# Mutating a nanobody against an ABM domain-containing protein

The target was an ABM domain-containing protein from Alphaproteobacteria.

Target sequence: MAVSGDKDYADKPIGYYRLKERMLTEIITVLATSTLAPGVSEEEFVEASDQFQSDFVSKQPGVLRRELLRKESGGYLEIIQFRSAEDLADVLEKEKTSEACHAYLKKILMDDTNDSGLQTCASLATYP

Starting nanobody, numbered sequentially: QVQLVESGGGLVQAGGSLRLSCTASGRTSSLAIMAWFRQAPGKERDRVSAIRIDFGQTWYHDSVKGRFTISRDNAKNTVYLQMNSLKPEDTAVYYCAASPSHFARPSSDFKYWGQGTQVTVSS

Predicted structure:
């Protein structure tokens, strides 16, 4: 494991590297908001989501949790947790050729509303 | 890093046509959506059109639907905006923008921006 900087730390040998390695594997939570494309029912949307889950997401060891939610205010929220930032990047790359992913995305309205579509967060703690 | 360079702007009479180009370079494989925005003097920057890079789904603002066409040439990492039947109200600086997120919507969701190209439509 590489050490950055020139500082001489008395307590750094093993503990420092373990802390640094733990920080590099932080769980990443992505929050994505959506509304449905014209003519798409919630049933069709959930069916496409189920297919995306079955054909693609379930096969990604870097995806720890995925949940699709209907908001009381209208619209939808998807929560996806990734094992690490590296796993997030790997999943995003594989999504580029996933027909199930593309079919799912086609159910989502592709508009310019002022609502931000995505937030990417480092997960500080997860409770069962 | 991704760099975006626009070209194709200029002066045209109402009813005319222009084709804008935006070429992406750098780590372009990370991009999911590319879009054209425009900003007229004293106005906010508005999204004109967008395209999902990997499967070609397109979007158009109602003010340009039927007149503008967005397309992509994957081999050249370039998106185009074909602008037909131009009107004086289309006068603006046009910006190319890109995001690694399929969910990018307002301008604040787009990570990469070009320098812009002026389009002027005279009556």
């Amino acid at each position: 494991m590489a050490v950055s900087g020139d500082k001489d730390y008395a307590d750094k040998p093993i503990g420092y590297y373990r802390l640094k390695e733990r920080m590099l594997t932080e769980i990443i939570t992505v929050l994505a908001t959506s509304t449905l494309a014209p003519g798409v029912s919630e049933e069709e949307f959930v069916e496409a989501s189920d297919q995306f889950q079955s054909d693609f997401v379930s096969k990604q060891p870097g995806v720890l949790r995925r949940e699709l939610l209907r908001k009381e205010s209208g619209g939808y929220l998807e929560i996806i947790q990734f094992r690490s930032a590296e796993d997030l990047a790997d999943v995003l790359e594989k999504e580029k050729t996933s027909e199930a992913c593309h079919a799912y995305l086609k159910k989502i309205l592709m508009d310019d509303t002022n609502d931000s579509g995505l937030q990417t967060c480092a997960s500080l703690a997860t409770y069962p | 890093q991704v760099q975006l360079v626009e070209s194709g702007g200029g002066l045209v009479q109402a009813g005319g046509s222009l084709r804008l180009s935006c070429t992406a370079s750098g780590r372009t494989s990370s991009l999911a959506i590319m879009a054209w925005f425009r900003q007229a003097p004293g106005k906010e920057r508005d999204r004109v059109s967008a395209i999902r890079i990997d499967f070609g789904q397109t979007w158009y603002h109602d003010s340009v639907k039927g007149r503008f066409t967005i397309s992509r040439d994957n081999a050249k990492n370039t998106v185009y905006l074909q602008m037909n039947s131009l009107k004086p109200e289309d006068t603006a600086v046009y910006y190319c923008a890109a995001s690694p997120s399929h969910f990018a919507r307002p301008s604040s969701d787009f990570k990469y921006w070009g320098q812009g190209t002026q389009v002027t439509v005279s009556s």

All structures and outcomes here were predicted by computation and have not been tested experimentally.

## Design 1: R52W

R52W, in CDR2, was predicted to bind much worse than the starting nanobody. Arginine had hydrogen-bonded to the backbone of target L105 and packed against target M110. Tryptophan kept only the packing, and binder I33 and Q57 lost touch with M110, suggesting that the bulky ring fitted poorly.

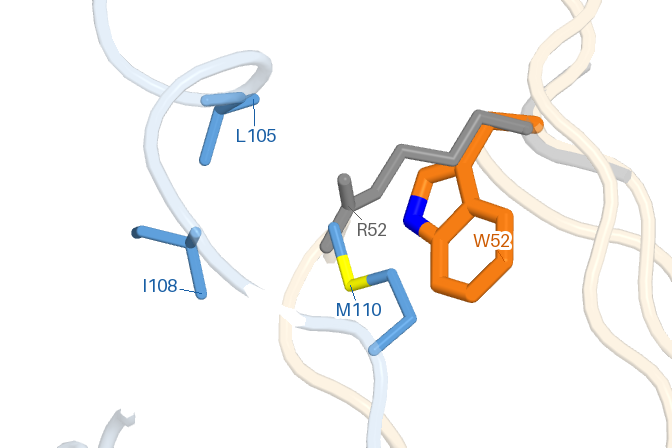
R52W beside target L105, I108 and M110, with the old side chain gray, the new one orange and target residues blue. Here and below, any dashes link polar atoms that lie close in one sampled model; some don't hold up in repeat predictions, and the text doesn't count them.

## Design 2: S108G

The CDR3 mutation S108G was predicted to impair binding. Neither serine nor glycine made lasting contact with the target, so any effect was probably indirect. Elsewhere, binder R47 lost its contacts with target D111 and D112, and binder R52 lost its hydrogen bond.

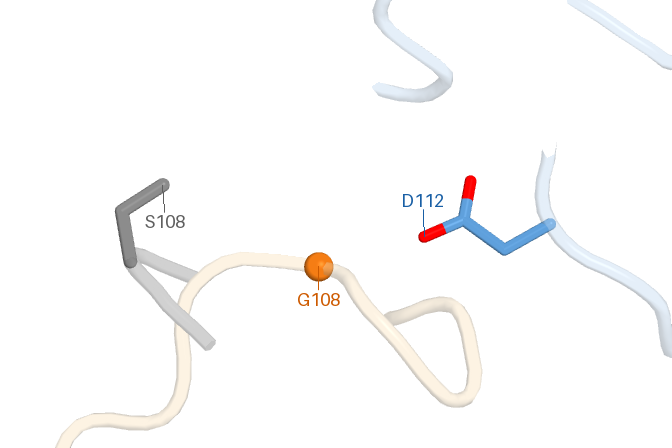
S108G near target D112, with the old binder overlaid on the new pose.

## Design 3: P106G/S108G

With P106G/S108G in CDR3, predicted binding was essentially unchanged. Proline had rested against target N114, D115 and S116, whereas G106 only grazed target T113 and D115. The contacts did not explain why this pair was tolerated when S108G alone was not. Neither mutation was kept.

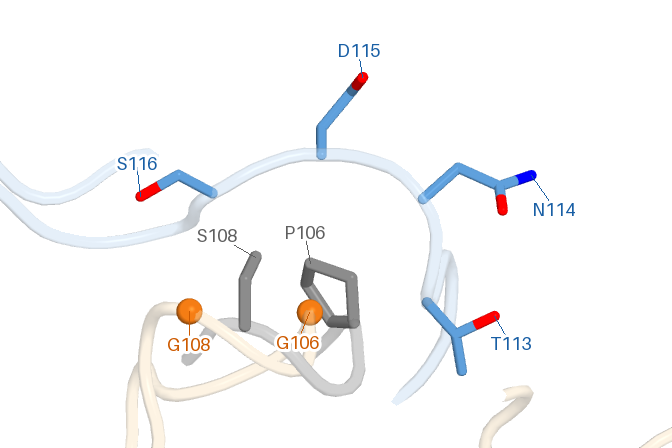
P106G/S108G with target T113, N114, D115 and S116.

## Design 4: R52L

R52L was predicted to bind about as well as the starting nanobody, which remained the best design so far. Like tryptophan, leucine packed against target M110 and gave up the hydrogen bond to target L105. That bond therefore seemed dispensable, pointing to size or shape as tryptophan's problem.

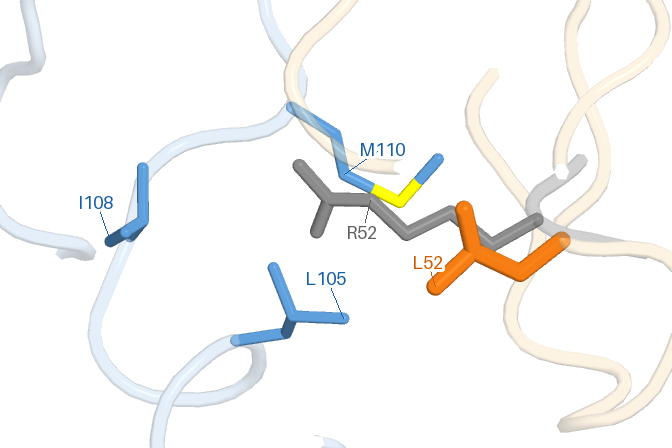
R52L with target L105, I108 and M110.

## Design 5: Q57D

Q57D, in CDR2, was predicted to improve binding and became the best design so far. Glutamine had leaned on target M110, while aspartate hydrogen-bonded to target H102. Binder F55 also shifted its packing from target K106 to K96. A short, acidic side chain may suit this histidine- and lysine-bearing helical surface.

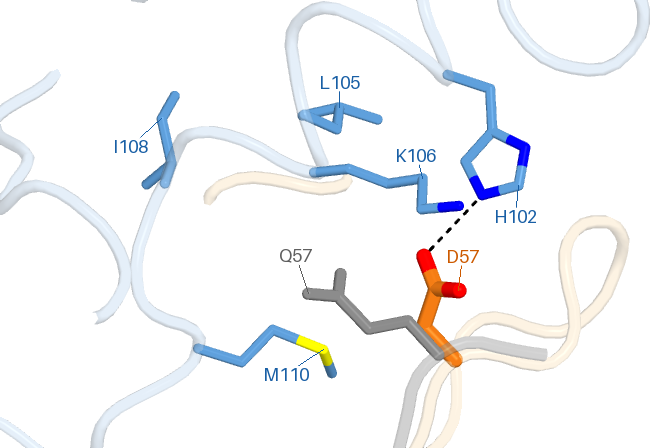
Q57D with target H102, L105, K106 and M110.

## Design 6: P100R

Adding P100R in CDR3 left predicted binding about level with Q57D alone, and it was not kept. Both proline and arginine merely brushed target L92, so the new charge found no partner.

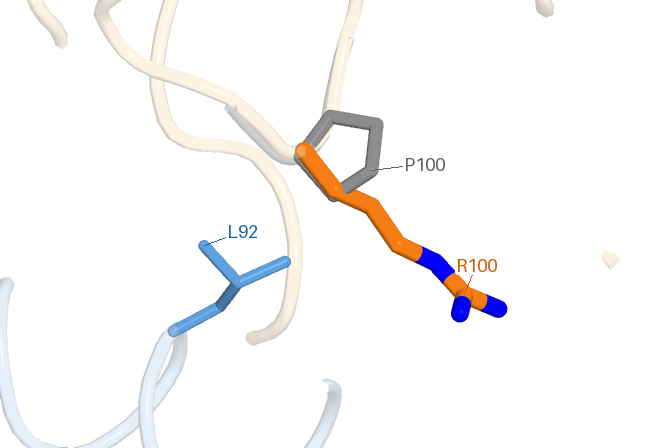
P100R beside target L92.

## Design 7: S108E/D109T

The CDR3 pair S108E/D109T was predicted to impair binding severely. Binder D109 had hydrogen-bonded to target S116 and the backbone of G117 and L118, but threonine scarcely reached this loop. E108, like serine, made no stable contact. The lost bonds were a plausible cause, although the two mutations were not separated.

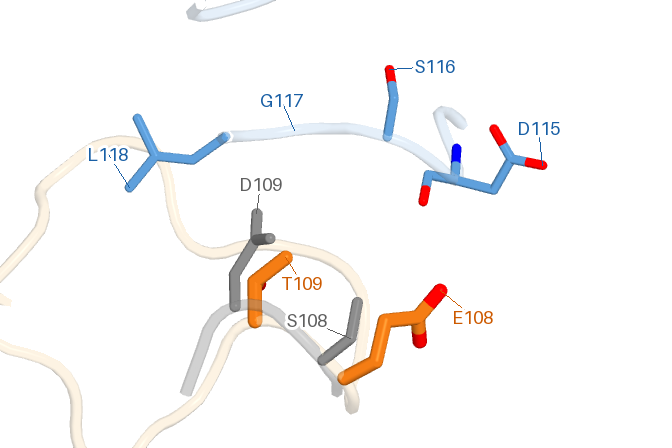
S108E/D109T with target D115, S116, G117 and L118.

## Design 8: W59K

A large drop in binding was predicted for W59K in CDR2. Lysine still lay against target M110, D111 and D112, but lacked tryptophan's hydrogen bond to the M110 backbone and formed no salt bridge with either aspartate. Binder D57 also lost its bond to target H102. A broad, rigid ring apparently served better than a flexible cation.

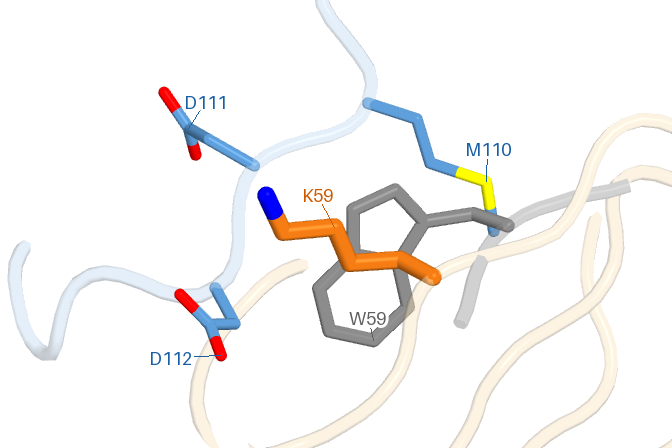
W59K against target M110, D111 and D112.

## Design 9: D54Y/R105L

D54Y/R105L, spanning CDR2 and CDR3, was predicted to bind far worse. Binder D54 had formed a salt bridge with target K96, against which tyrosine only packed. Binder R105 had hydrogen-bonded to target T33 and paired with target D111, whereas leucine simply lay along target M110, D111 and D112. Two charge pairs vanished together, so neither could be blamed alone.

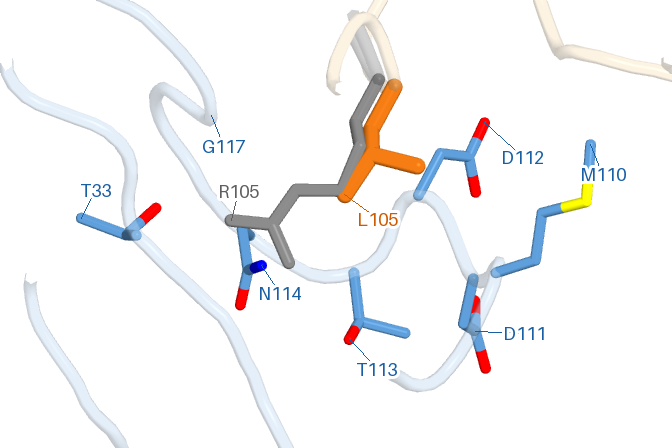
R105L with target T33, M110, D111 and D112.

## Design 10: R52K

R52K was predicted to weaken binding sharply. Arginine had packed against target L105 and M110 in the best design so far, but lysine reached only M110, and binder F55 also lost L105. Keeping the positive charge was evidently not enough, and a new salt bridge from binder D57 to target K106 did not compensate.

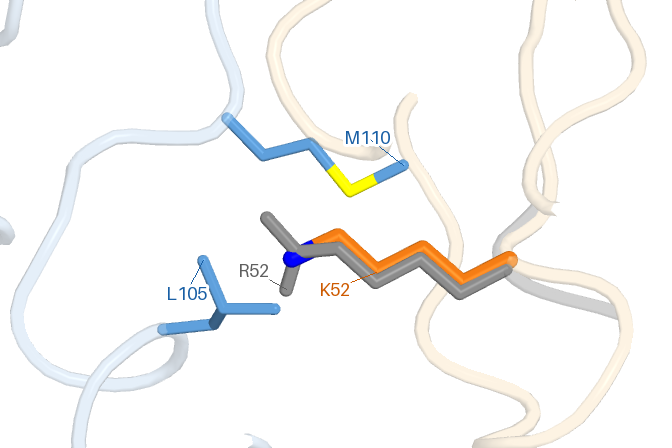
R52K with target L105 and M110.

## Design 11: I33V/F103W

Binding was predicted to improve with I33V/F103W, and both mutations joined Q57D in the best design so far. In CDR1, isoleucine's faint contact with target M110 disappeared with valine. In CDR3, phenylalanine had packed against target A32, L105 and I108; tryptophan kept these and added target S34, E78, Y104 and L118. The larger ring probably filled this mostly hydrophobic pocket better, though I33V may have contributed.

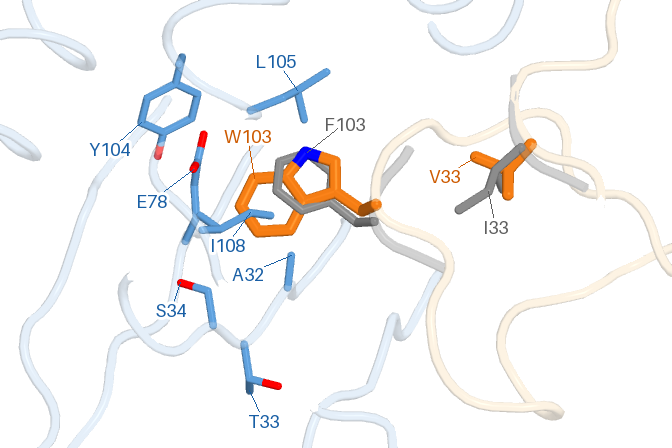
I33V/F103W with target A32, S34, E78, Y104, L105 and I108.

## Design 12: R52L

On this new background, R52L was predicted to bind better, and it was carried forward. Arginine had packed against target L105 and M110, while leucine only lightly touched target H102 and L105. The gains lay nearby: binder A32 met target K96, and binder D54 and F55 met target T97. The compact side chain may have let its neighbors settle against the helix, a benefit that depended on the earlier mutations.

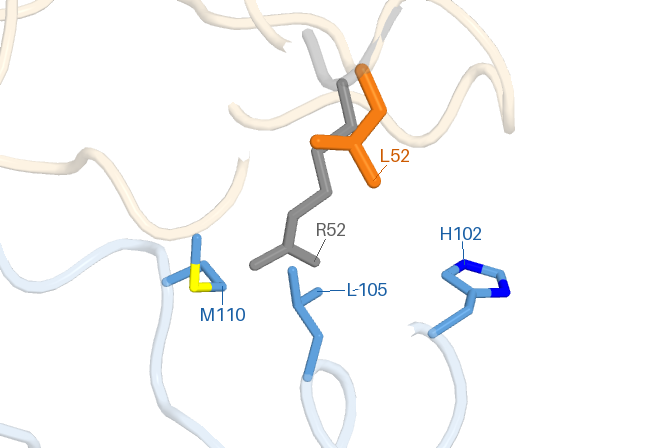
R52L with target H102, L105 and M110.

## Design 13: R105Y

The CDR3 mutation R105Y was predicted to impair binding greatly. Arginine had bonded to the backbone of target T33 and D112 and now formed its salt bridge with target D115. Tyrosine packed along the loop and bonded to the backbone of target D111 and D112, but lost T33 and the salt bridge. As with leucine earlier, packing seemed a poor substitute for charge beside this acidic loop.

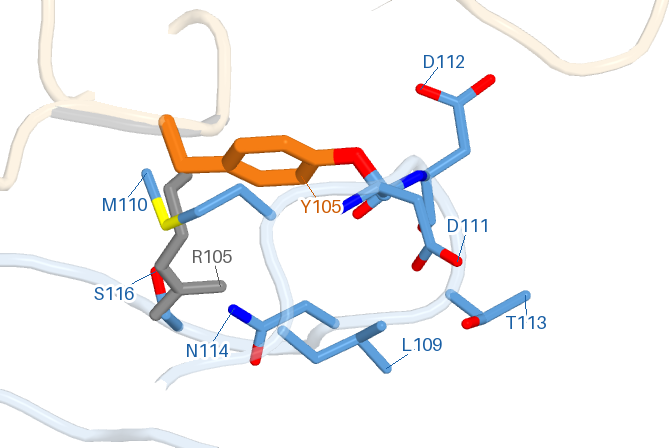
R105Y along target M110, D111, D112 and N114.

## Design 14: F55L

Much worse binding was predicted for F55L in CDR2. Phenylalanine had spread across target K96, T97, S98, E99 and H102, and leucine retained only H102. Binder A32 and D54 also lost their recently gained contacts. This stretch appeared to need a wide aromatic face as well as hydrophobicity.

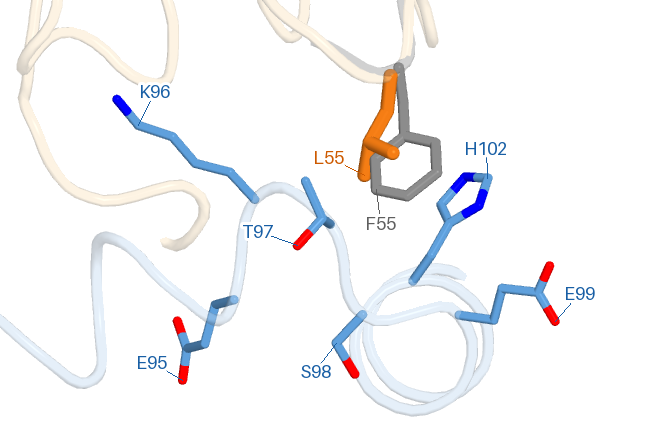
F55L with target K96, T97, S98, E99 and H102.

## Design 15: D57Q/W103F

Restoring two starting residues with D57Q/W103F was predicted to bind far worse. Glutamine kept the hydrogen bond to target H102 but lost aspartate's packing there. Phenylalanine touched the same pocket residues as tryptophan but could not supply the hydrogen bond that the indole had by then formed with target E95. Binder R105 also lost its salt bridge. Either reversion could have been responsible.

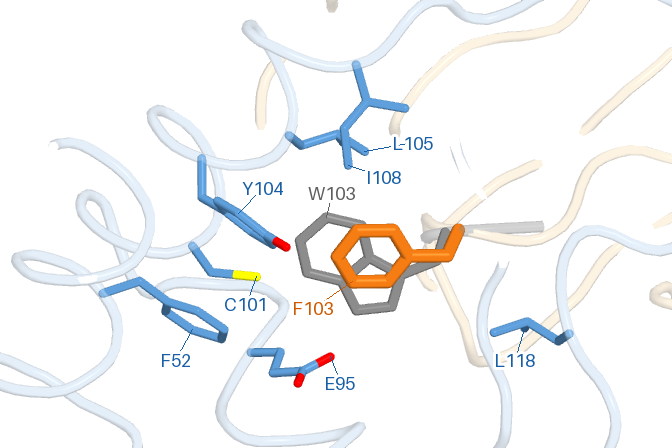
W103F with target E95, C101, Y104, L105, I108 and L118.

## Design 16: L31Y/S101R

L31Y/S101R was predicted to impair binding. In CDR1, position 31 bonded to target K96 through its backbone with either side chain. In CDR3, arginine kept serine's contact with target L92, reached target L118 and hydrogen-bonded to target T120. However, binder W103 lost its bond to target E95, and binder F55 and W59 each lost some packing, which perhaps outweighed the additions.

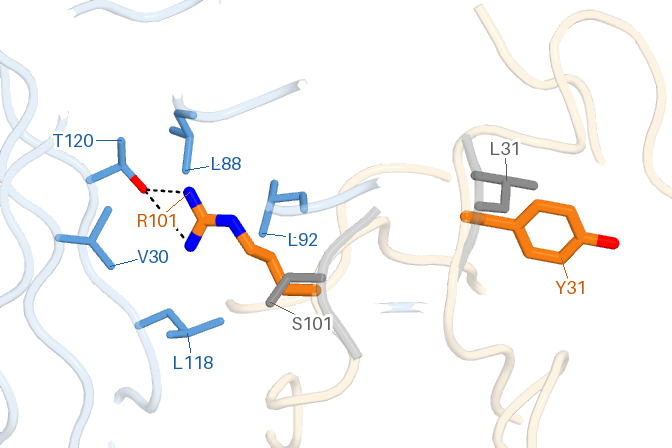
L31Y/S101R with target L92, L118 and T120.

## Design 17: D109K

The CDR3 charge reversal D109K was predicted to cause a large loss of binding. Lysine preserved aspartate's packing and hydrogen bond with target L118 but lost target G117, as did binder P106. Binder R105 also lost its bond to target D112. Together with the earlier threonine design, this suggested that aspartate helped seat CDR3 against the loop.

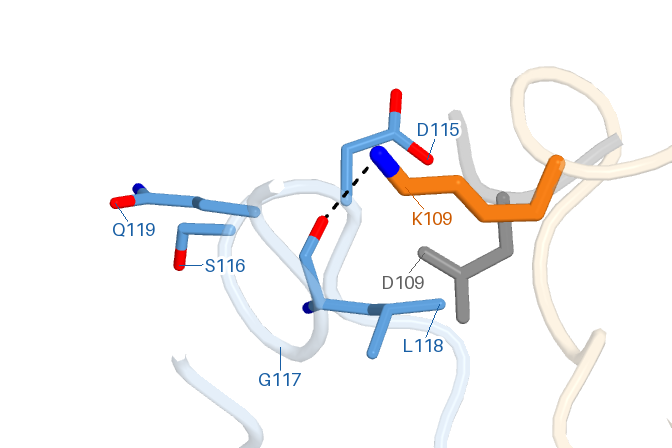
D109K with target S116, G117 and L118.

## The final design and what the target favors

The best design overall was design 12, carrying I33V/R52L/Q57D/F103W. It was predicted to bind far better than the starting nanobody, with a confidently modelled interface.

Final sequence: QVQLVESGGGLVQAGGSLRLSCTASGRTSSLAVMAWFRQAPGKERDRVSAILIDFGDTWYHDSVKGRFTISRDNAKNTVYLQMNSLKPEDTAVYYCAASPSHWARPSSDFKYWGQGTQVTVSS

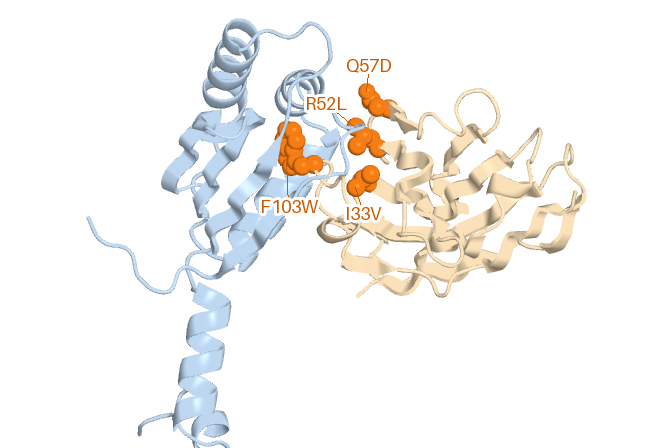
The final complex, with the target pale blue, the binder pale orange and the side chains that differ from the start as orange spheres.

The predictions favored aromatic side chains at three binder positions: F55 across target K96 to H102, W59 against target L105 and M110, and W103 in the pocket lined by target C101, Y104, L105, I108 and L118. Tryptophan at 103 could also hydrogen-bond to target E95, although it was never tested in isolation.

Around these, the predictions favored well-placed charges on the binder: D57 at target H102, R105 at the target's acidic D111 to D115 loop, D109 beside target G117 and L118, and probably D54 opposite target K96. At binder position 52, compact leucine did best once the other mutations were present.

The changes to avoid, by these predictions, were tryptophan or lysine at 52, non-aromatic replacements at 55 or 59, a neutral residue at 105, lysine at 109, and glycine at 108 on its own. Extra contacts were of little value when they came at the expense of these anchors.